# Fitting a nanobody to a Bacillota virulence factor

The surface this nanobody covers, on a virulence factor from Bacillota, is built mainly from helices and loops. It mixes charged and polar side chains with aliphatic and aromatic ones.

Target sequence: MDSLESKKALNFDLNDSLLKKYYPSKNYKKGWSDLKKYFINNGFKHRQYSGYVSLYPISMAEVVQIIKKLSSNYTWLKYCVKEFDVTIVSDEYSMKSYIQPVDVFD

Starting nanobody: QWQLVESGGGLVQAGGSLRLSCTASGFISRIRRAGWYRQTAGNEREWVAFITSSGSTTYADSVKGRFTISRDNAKNTVYLQMNSLKPEDTAVYYCAANTRSSPPFSWGQGTPVTVSS

Modelled complex:
């Protein structure tokens, strides 16, 4: 297992028809928010769509253990996943200070 | 097996300070990564600060310059020093931490902080 620590991005997609079938309540769209809450609670921040990025460098082994725990928590997930990918990413830098002024002492 | 216990929350006037503590107890290896989150009613938890095993720190923009996260590895304790408190800092503050062998975060019960004007 890769032990290199770097930021990791998660991207996943669920099949809504299968989610409707296997999610344990009629409010099956909550499955998306369940996953969002899980990753926010495990050191990721939400980006666009269903993408997440780790708040600090993390190894692939750590990501795998986080994903395995997710799968054990939500047994319906294995039936519903279309794609679930991890990307090694570099640092992200905000360009806002070069476009708009920033308060010095906030 | 082990648990995180937050303390130090309470009522404080705007401009004041509080120091939160989060102690890991029970059968535990050393805390690897730790952080503080906060949550108001009806909202998702908001990340506040993280600290790594090497002591590197990161902060949410809303608290930079006012809050300082630190750790005492001998006591398996993580601190959040909150200065220049504002009413918008009012929330339940949660500690989260992991270990080398258990990367998913474990969570404390939360400690309420109220900042009055």
């Amino acid at each position: 297992m890769d032990s290199l620590e770097s930021k990791k991005a998660l991207n996943f997609d669920l099949n809504d028809s299968l989610l409707k079938k296997y999610y344990p309540s009629k409010n099956y769209k909550k499955g998306w928010s369940d996953l969002k809450k899980y990753f926010i609670n495990n050191g990721f921040k939400h980006r666009q769509y269903s993408g997440y990025v780790s708040l600090y460098p993390i190894s692939m082994a750590e990501v795998v253990q986080i994903i395995k725990k997710l799968s054990s928590n939500y047994t319906w997930l294995k039936y519903c996943v279309k794609e679930f990918d991890v990307t090694i990413v570099s640092d992200e830098y905000s360009m806002k200070s070069y476009i708009q002024p920033v308060d010095v002492f906030d | 097996q082990w648990q995180l216990v937050e303390s130090g929350g309470g009522l404080v006037q705007a401009g004041g300070s509080l120091r939160l503590s989060c102690t890991a107890s029970g059968f535990i290896s050393r805390i690897r990564r730790a952080g503080w989150y906060r949550q108001t009613a009806g909202n998702e938890r908001e990340w506040v600060a993280f600290i790594t095993s090497s002591g590197s720190t990161t902060y949410a923009d809303s608290v930079k310059g006012r809050f300082t996260i630190s750790r005492d590895n001998a006591k398996n304790t993580v601190y959040l020093q909150m200065n220049s408190l504002k009413p918008e800092d009012t929330a339940v503050y949660y500690c989260a931490a992991n270990t080398r062998s258990s990367p998913p975060f474990s969570w404390g019960q939360g400690t309420p902080v109220t900042v009055s004007s």

All structures and binding outcomes here are computed, not measured. Numbering runs sequentially along each chain and follows no antibody scheme. Every mutation is in the binder, and each mutant is made from and compared with the reference, the best design so far.

## 1. Arg33→His and Pro104→Val

Arg33, in CDR1, forms salt bridges with target Glu5 and Glu62, lies against Tyr56 and hydrogen-bonds to the Pro57 backbone. Pro104, in CDR3, rests on target Ile66 and Lys69. The mutant is predicted to bind more avidly than the starting design and becomes the reference.

His33 keeps only the Tyr56 contact, Val104 keeps both of proline's partners, and binder Asn98 gains a hydrogen bond to target Tyr56. The salt bridges from position 33 appear dispensable, though neither mutation can be credited alone.

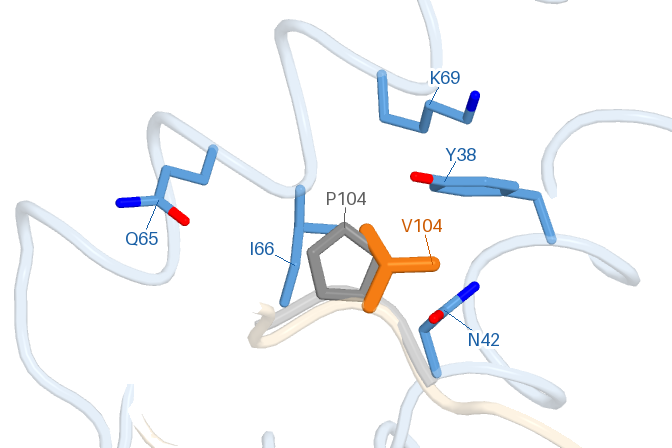
Pro104→Val near target Ile66 and Lys69, with the old side chain gray, the new one orange and target residues blue. Throughout, dashed lines are the polar contacts of just the one model drawn; the text goes by what most predictions agree on, which may be fewer bonds.

## 2. Arg32→His and Phe50→Ile

Arg32 forms salt bridges with target Glu5 and Glu62, while Phe50, in CDR2, covers target Leu55 and Tyr56. This mutant is expected to bind more tightly than the reference and replaces it.

His32 only grazes Glu62. Ile50 retains both partners, and binder Thr52 now meets target Tyr56. A smaller, branched side chain may let CDR2 settle closer.

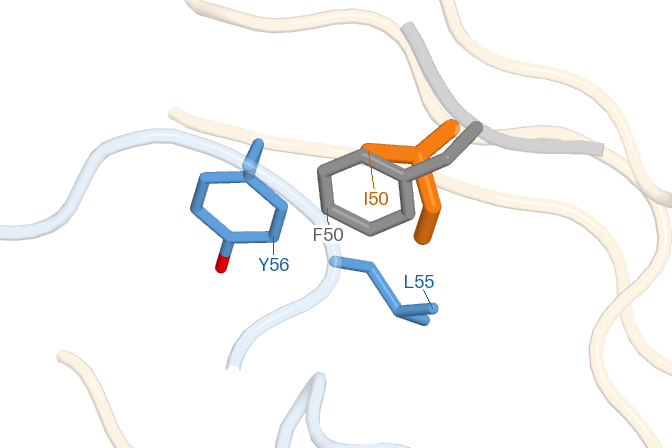
Phe50→Ile beside target Leu55 and Tyr56.

## 3. Ile50→Phe and Val104→Pro

Ile50 touches target Leu55 and Tyr56, and Val104 touches target Ile66 and Lys69. Here's the takeaway: predicted binding deteriorates sharply.

Phe50 misses Leu55, while Pro104 keeps the same partners. Both mutations are reversions, so the earlier gains probably do not come from the histidines alone.

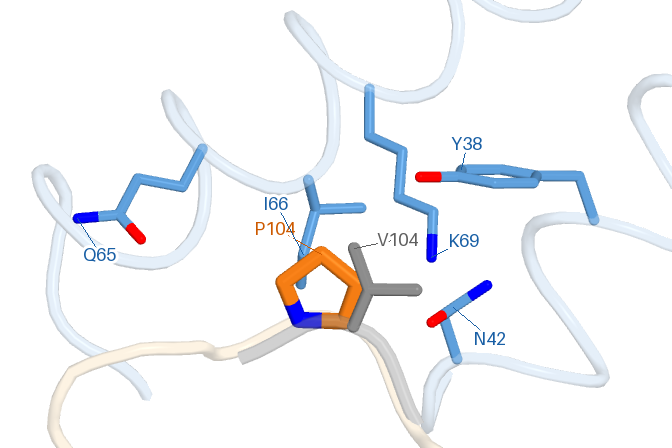
Val104→Pro beside target Ile66 and Lys69.

## 4. Ile50→Leu and Phe105→Leu

Ile50 spans target Leu55 and Tyr56. Phe105, in CDR3, leans on target Asn42 and hydrogen-bonds to it through backbone. Modelled binding with the two leucines worsens greatly.

Leu105 keeps the Asn42 contacts, but Leu50 loses Leu55 and binder Thr52 leaves Tyr56. Shape seems to matter even among hydrophobic residues.

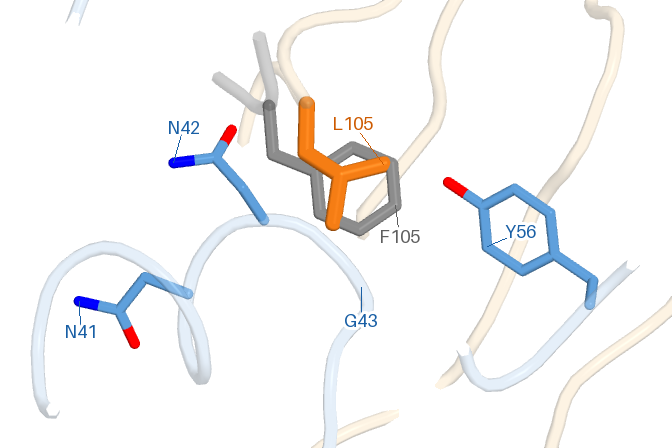
Phe105→Leu near target Asn42 and Tyr56.

## 5. Thr58→Asn and Val104→Ser

Thr58, in CDR2, brushes target Leu55, and Val104 sits on target Ile66 and Lys69. The mutant is expected to show weaker binding than the reference.

Asn58 hydrogen-bonds to the Leu55 backbone, and binder Trp107 to that of target Asn41, but Ser104 loses Ile66. The new bonds probably cannot repay the lost hydrophobic contact.

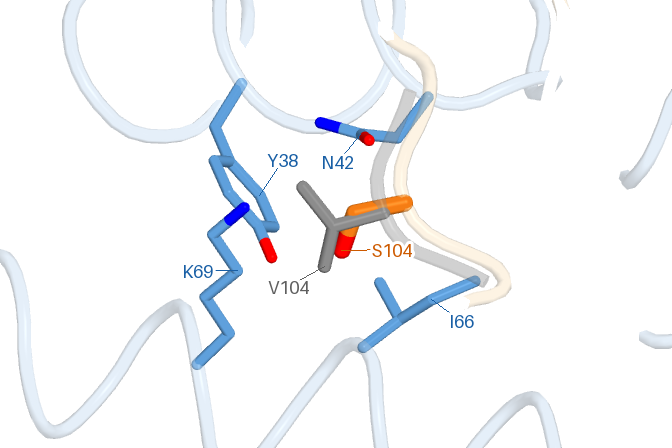
Val104→Ser near target Ile66 and Lys69.

## 6. Ile50→Trp and Thr52→Trp

Both original residues contact target Tyr56, and Ile50 also reaches Leu55. By prediction, the mutant should bind far less avidly than the reference.

No reliable binding geometry emerges, so its contacts are unknown. Two indole rings may simply overcrowd this patch.

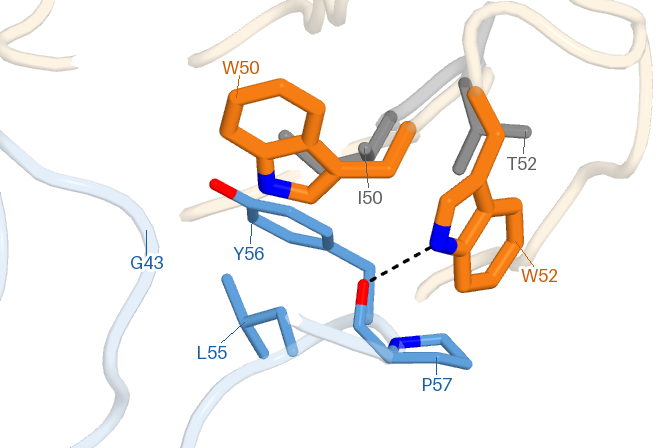
Ile50→Trp and Thr52→Trp with target Leu55, Tyr56 and Pro57.

## 7. Ile50→Phe and Ser101→Arg

Ile50 lies across target Leu55 and Tyr56, while Ser101, in CDR3, skims target Gln65. As modelled, this mutant binds much less tightly than the reference.

Arg101 stays peripheral, and Phe50 again misses Leu55. Together with mutant 3, this casts suspicion on phenylalanine, although the added charge could contribute.

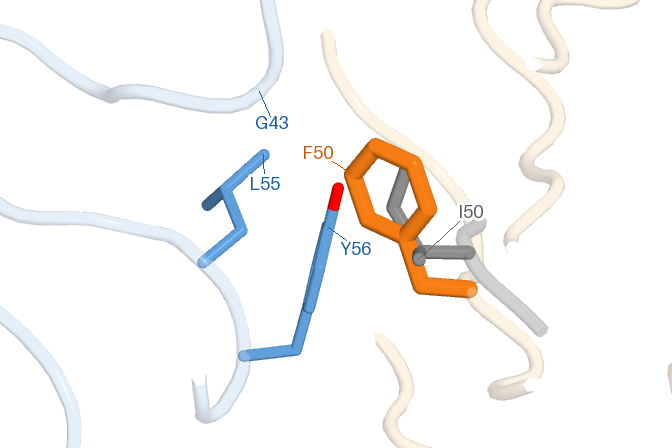
Ile50→Phe near target Gly43, Leu55 and Tyr56.

## 8. Thr99→Ser and Val104→Leu

Thr99, in CDR3, has no lasting target contact, and Val104 meets target Ile66 and Lys69. The takeaway is that predicted binding improves, making this the reference.

Ser99 remains unengaged, Leu104 keeps both partners, and binder Trp107 regains its hydrogen bond to the target Asn41 backbone. The longer leucine may better cover Ile66 and the aliphatic stem of Lys69, though Ser99 could also influence the loop.

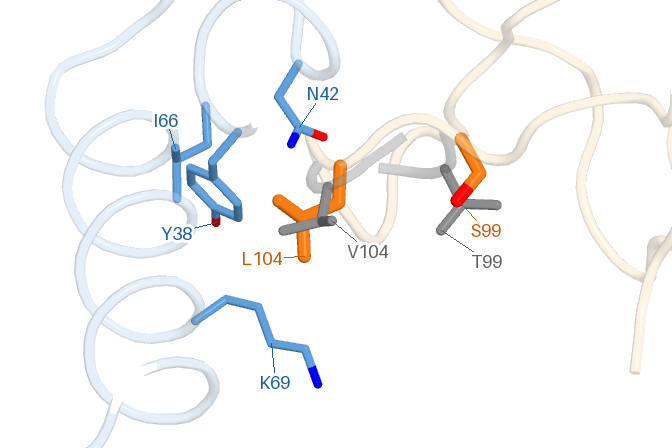
Val104→Leu and Thr99→Ser with target Tyr38, Asn42, Ile66 and Lys69.

## 9. Arg100→Ile and Pro103→Tyr

In CDR3, Arg100 has no persistent partner, whereas Pro103 nestles against the target's helical Glu62, Gln65 and Ile66. Computed binding with this pair worsens.

Ile100 stays free and Tyr103 loses Ile66. Binder His33 gains a hydrogen bond to target Glu62, while binder Trp107 loses its bond to Asn41. Compact proline plausibly fits the helix better.

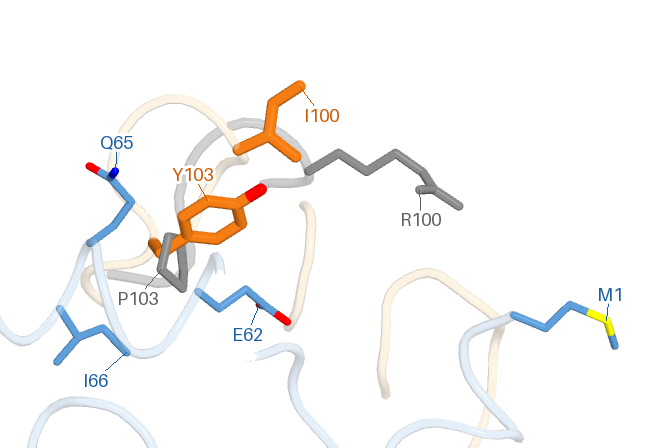
Pro103→Tyr and Arg100→Ile with target Glu62, Gln65 and Ile66.

## 10. Ile50→Leu and Phe105→Leu

In the present reference, Ile50 still contacts target Leu55 and Tyr56, while Phe105 reaches target Asn42, Gly43 and Tyr56. The mutant is predicted to show weaker binding.

Leu50 keeps both partners this time, but Leu105 holds only Asn42, and binder Thr52 loses Tyr56. Thinner coverage of that tyrosine is a likely cost.

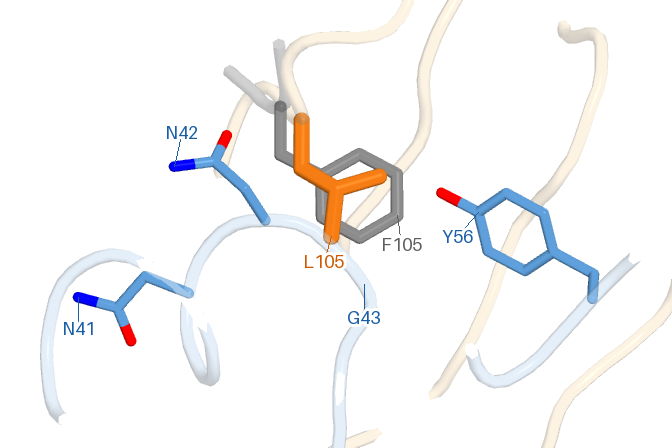
Phe105→Leu beside target Asn42, Gly43 and Tyr56.

## 11. His33→Arg and Leu104→Pro

His33 rests on target Tyr56, and Leu104 on target Ile66 and Lys69. The mutant is expected to bind far less avidly than the reference.

Arg33 recovers its salt bridges and backbone hydrogen bond, and Pro104 keeps both partners. However, binder Ile50, Thr52 and Phe105 lose target Leu55, Tyr56 and Gly43, respectively. Charge pairing apparently cannot offset poorer packing.

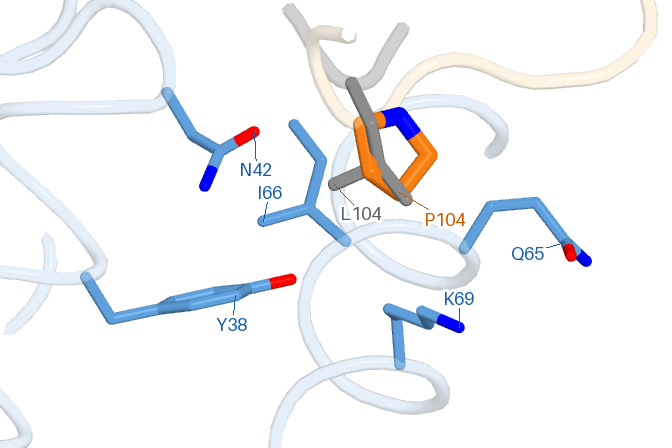
Leu104→Pro near target Ile66 and Lys69.

## 12. Pro103→His and Leu104→Met

Pro103 contacts target Glu62, Gln65 and Ile66, and Leu104 contacts Ile66 and Lys69. In the prediction, this mutant binds much less tightly than the reference.

His103 hydrogen-bonds to Glu62 but loses Ile66, while Met104 adds target Tyr38 and Asn42. As in mutant 9, replacing proline may cost both a snug fit and loop rigidity.

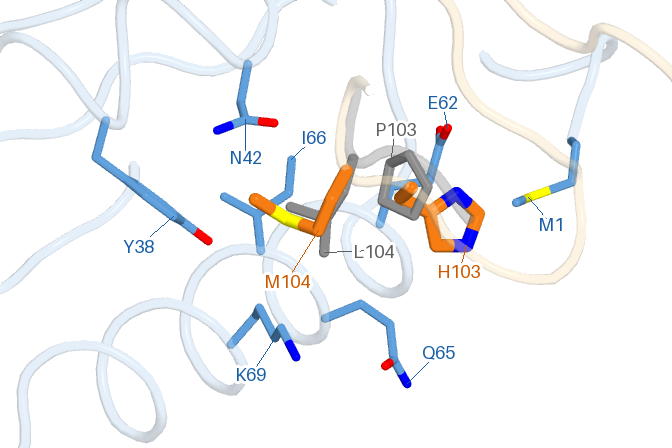
Pro103→His and Leu104→Met with target Tyr38, Glu62, Ile66 and Lys69.

## 13. Leu104→Val and Phe105→Ser

Leu104 covers target Ile66 and Lys69, and Phe105 covers target Asn42, Gly43 and Tyr56. Here the takeaway is a steep fall in computed binding.

Val104 keeps its partners, but Ser105 retains only the backbone hydrogen bond. Target Tyr56 also loses binder Thr52, while gaining a bond from binder Asn98. Since valine serves in earlier references, the missing ring is probably the larger loss.

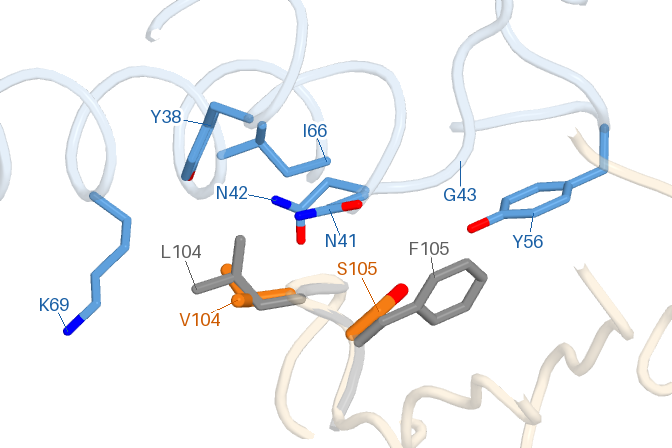
Leu104→Val and Phe105→Ser with target Asn42, Tyr56 and Ile66.

## 14. Ile50→Tyr and Pro103→His

Ile50 engages target Leu55 and Tyr56, and Pro103 engages target Glu62, Gln65 and Ile66. Predicted binding with these mutations worsens severely.

The binder's placement is too uncertain to assign contacts. Both positions gain bulk, which earlier mutants suggest they tolerate poorly.

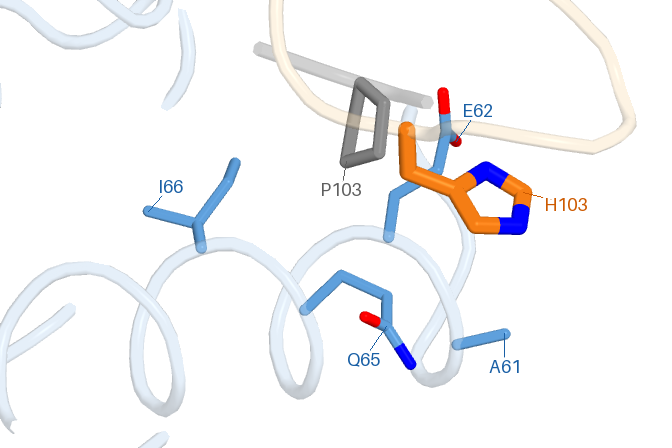
Pro103→His near target Glu62, Gln65 and Ile66.

## 15. His33→Trp and Thr58→Trp

His33 lies against target Tyr56, and Thr58 scarcely reaches target Leu55. The mutant is expected to show far weaker binding than the reference.

Both tryptophans contact target Tyr56 and Pro57, while binder Thr52 loses Tyr56. The large rings may disturb a closer fit, but the contacts alone do not explain so large a drop.

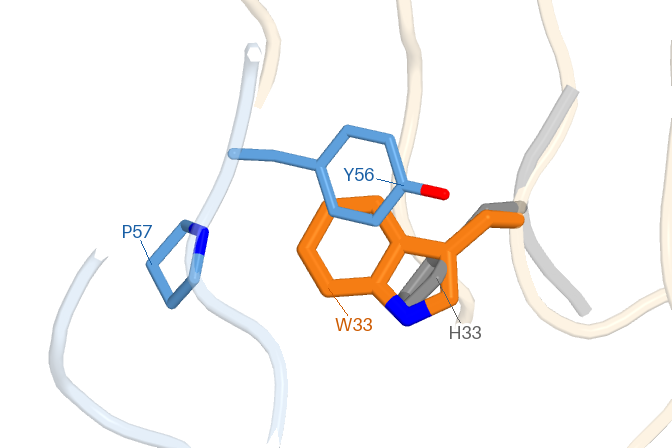
His33→Trp beside target Tyr56 and Pro57.

## 16. His33→Met and Ile50→Glu

His33 and Ile50 share target Tyr56, and Ile50 also touches Leu55. The mutant should, by computation, bind far less avidly than the reference.

It yields no trustworthy arrangement of the complex. One plausible cause is the cost of burying a carboxylate against a hydrophobic patch.

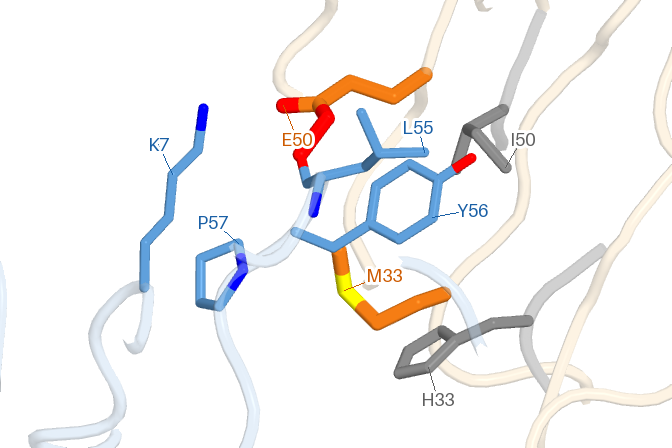
His33→Met and Ile50→Glu with target Leu55, Tyr56 and Pro57.

## 17. Thr58→Met and Phe105→Arg

Thr58 grazes target Leu55, while Phe105 lies on target Asn42, Gly43 and Tyr56. This mutant is predicted to bind much less tightly than the reference.

Met58 meets Leu55, and Arg105 touches Asn42 and hydrogen-bonds to Tyr56. Hydrogen bonds also appear to target Glu5 and Glu62, but those to Asn41 and Asn42 vanish, and binder Pro103 leaves target Ile66. New polar contacts seem a poor exchange for a well-seated CDR3.

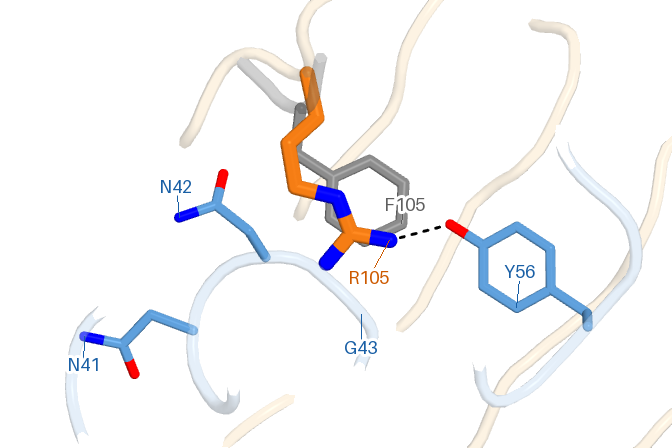
Phe105→Arg near target Asn42, Gly43 and Tyr56, with the old binder overlaid on the new pose.

## What this target wants from a binder

The best design is mutant 8, which differs from the start by Arg32→His, Arg33→His, Phe50→Ile, Thr99→Ser and Pro104→Leu. Its predicted binding is far better than the starting design's, and its interface is modelled with confidence.

Final nanobody: QWQLVESGGGLVQAGGSLRLSCTASGFISRIHHAGWYRQTAGNEREWVAIITSSGSTTYADSVKGRFTISRDNAKNTVYLQMNSLKPEDTAVYYCAANSRSSPLFSWGQGTPVTVSS

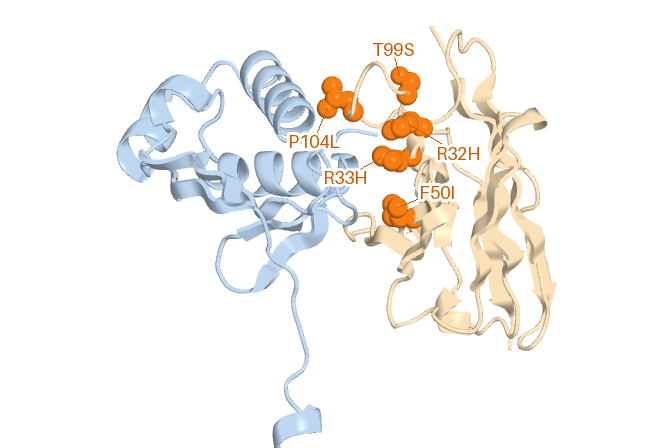
The final complex, with the target pale blue, the binder pale orange and side chains that differ from the start as orange spheres.

Around the target's Leu55–Tyr56 loop, the predictions favor moderately sized binder residues: His33, branched hydrophobic Ile50 and small Thr52. Framework Trp47, which is never varied, also contacts target Leu55.

In CDR3 they favor compact Pro103 against target Glu62, Gln65 and Ile66, aliphatic Leu104 over Ile66 and Lys69, and aromatic Phe105 across Asn42, Gly43 and Tyr56. The binder's framework Trp107 adds packing and a hydrogen bond at target Asn41.

Because the mutations come in pairs, these preferences are inferences. The predictions argue against aromatic or charged residues at binder position 50, large rings at 103, proline or serine at 104, and loss of the ring at 105. Above all, they favor keeping close packing over trading it for extra salt bridges or hydrogen bonds.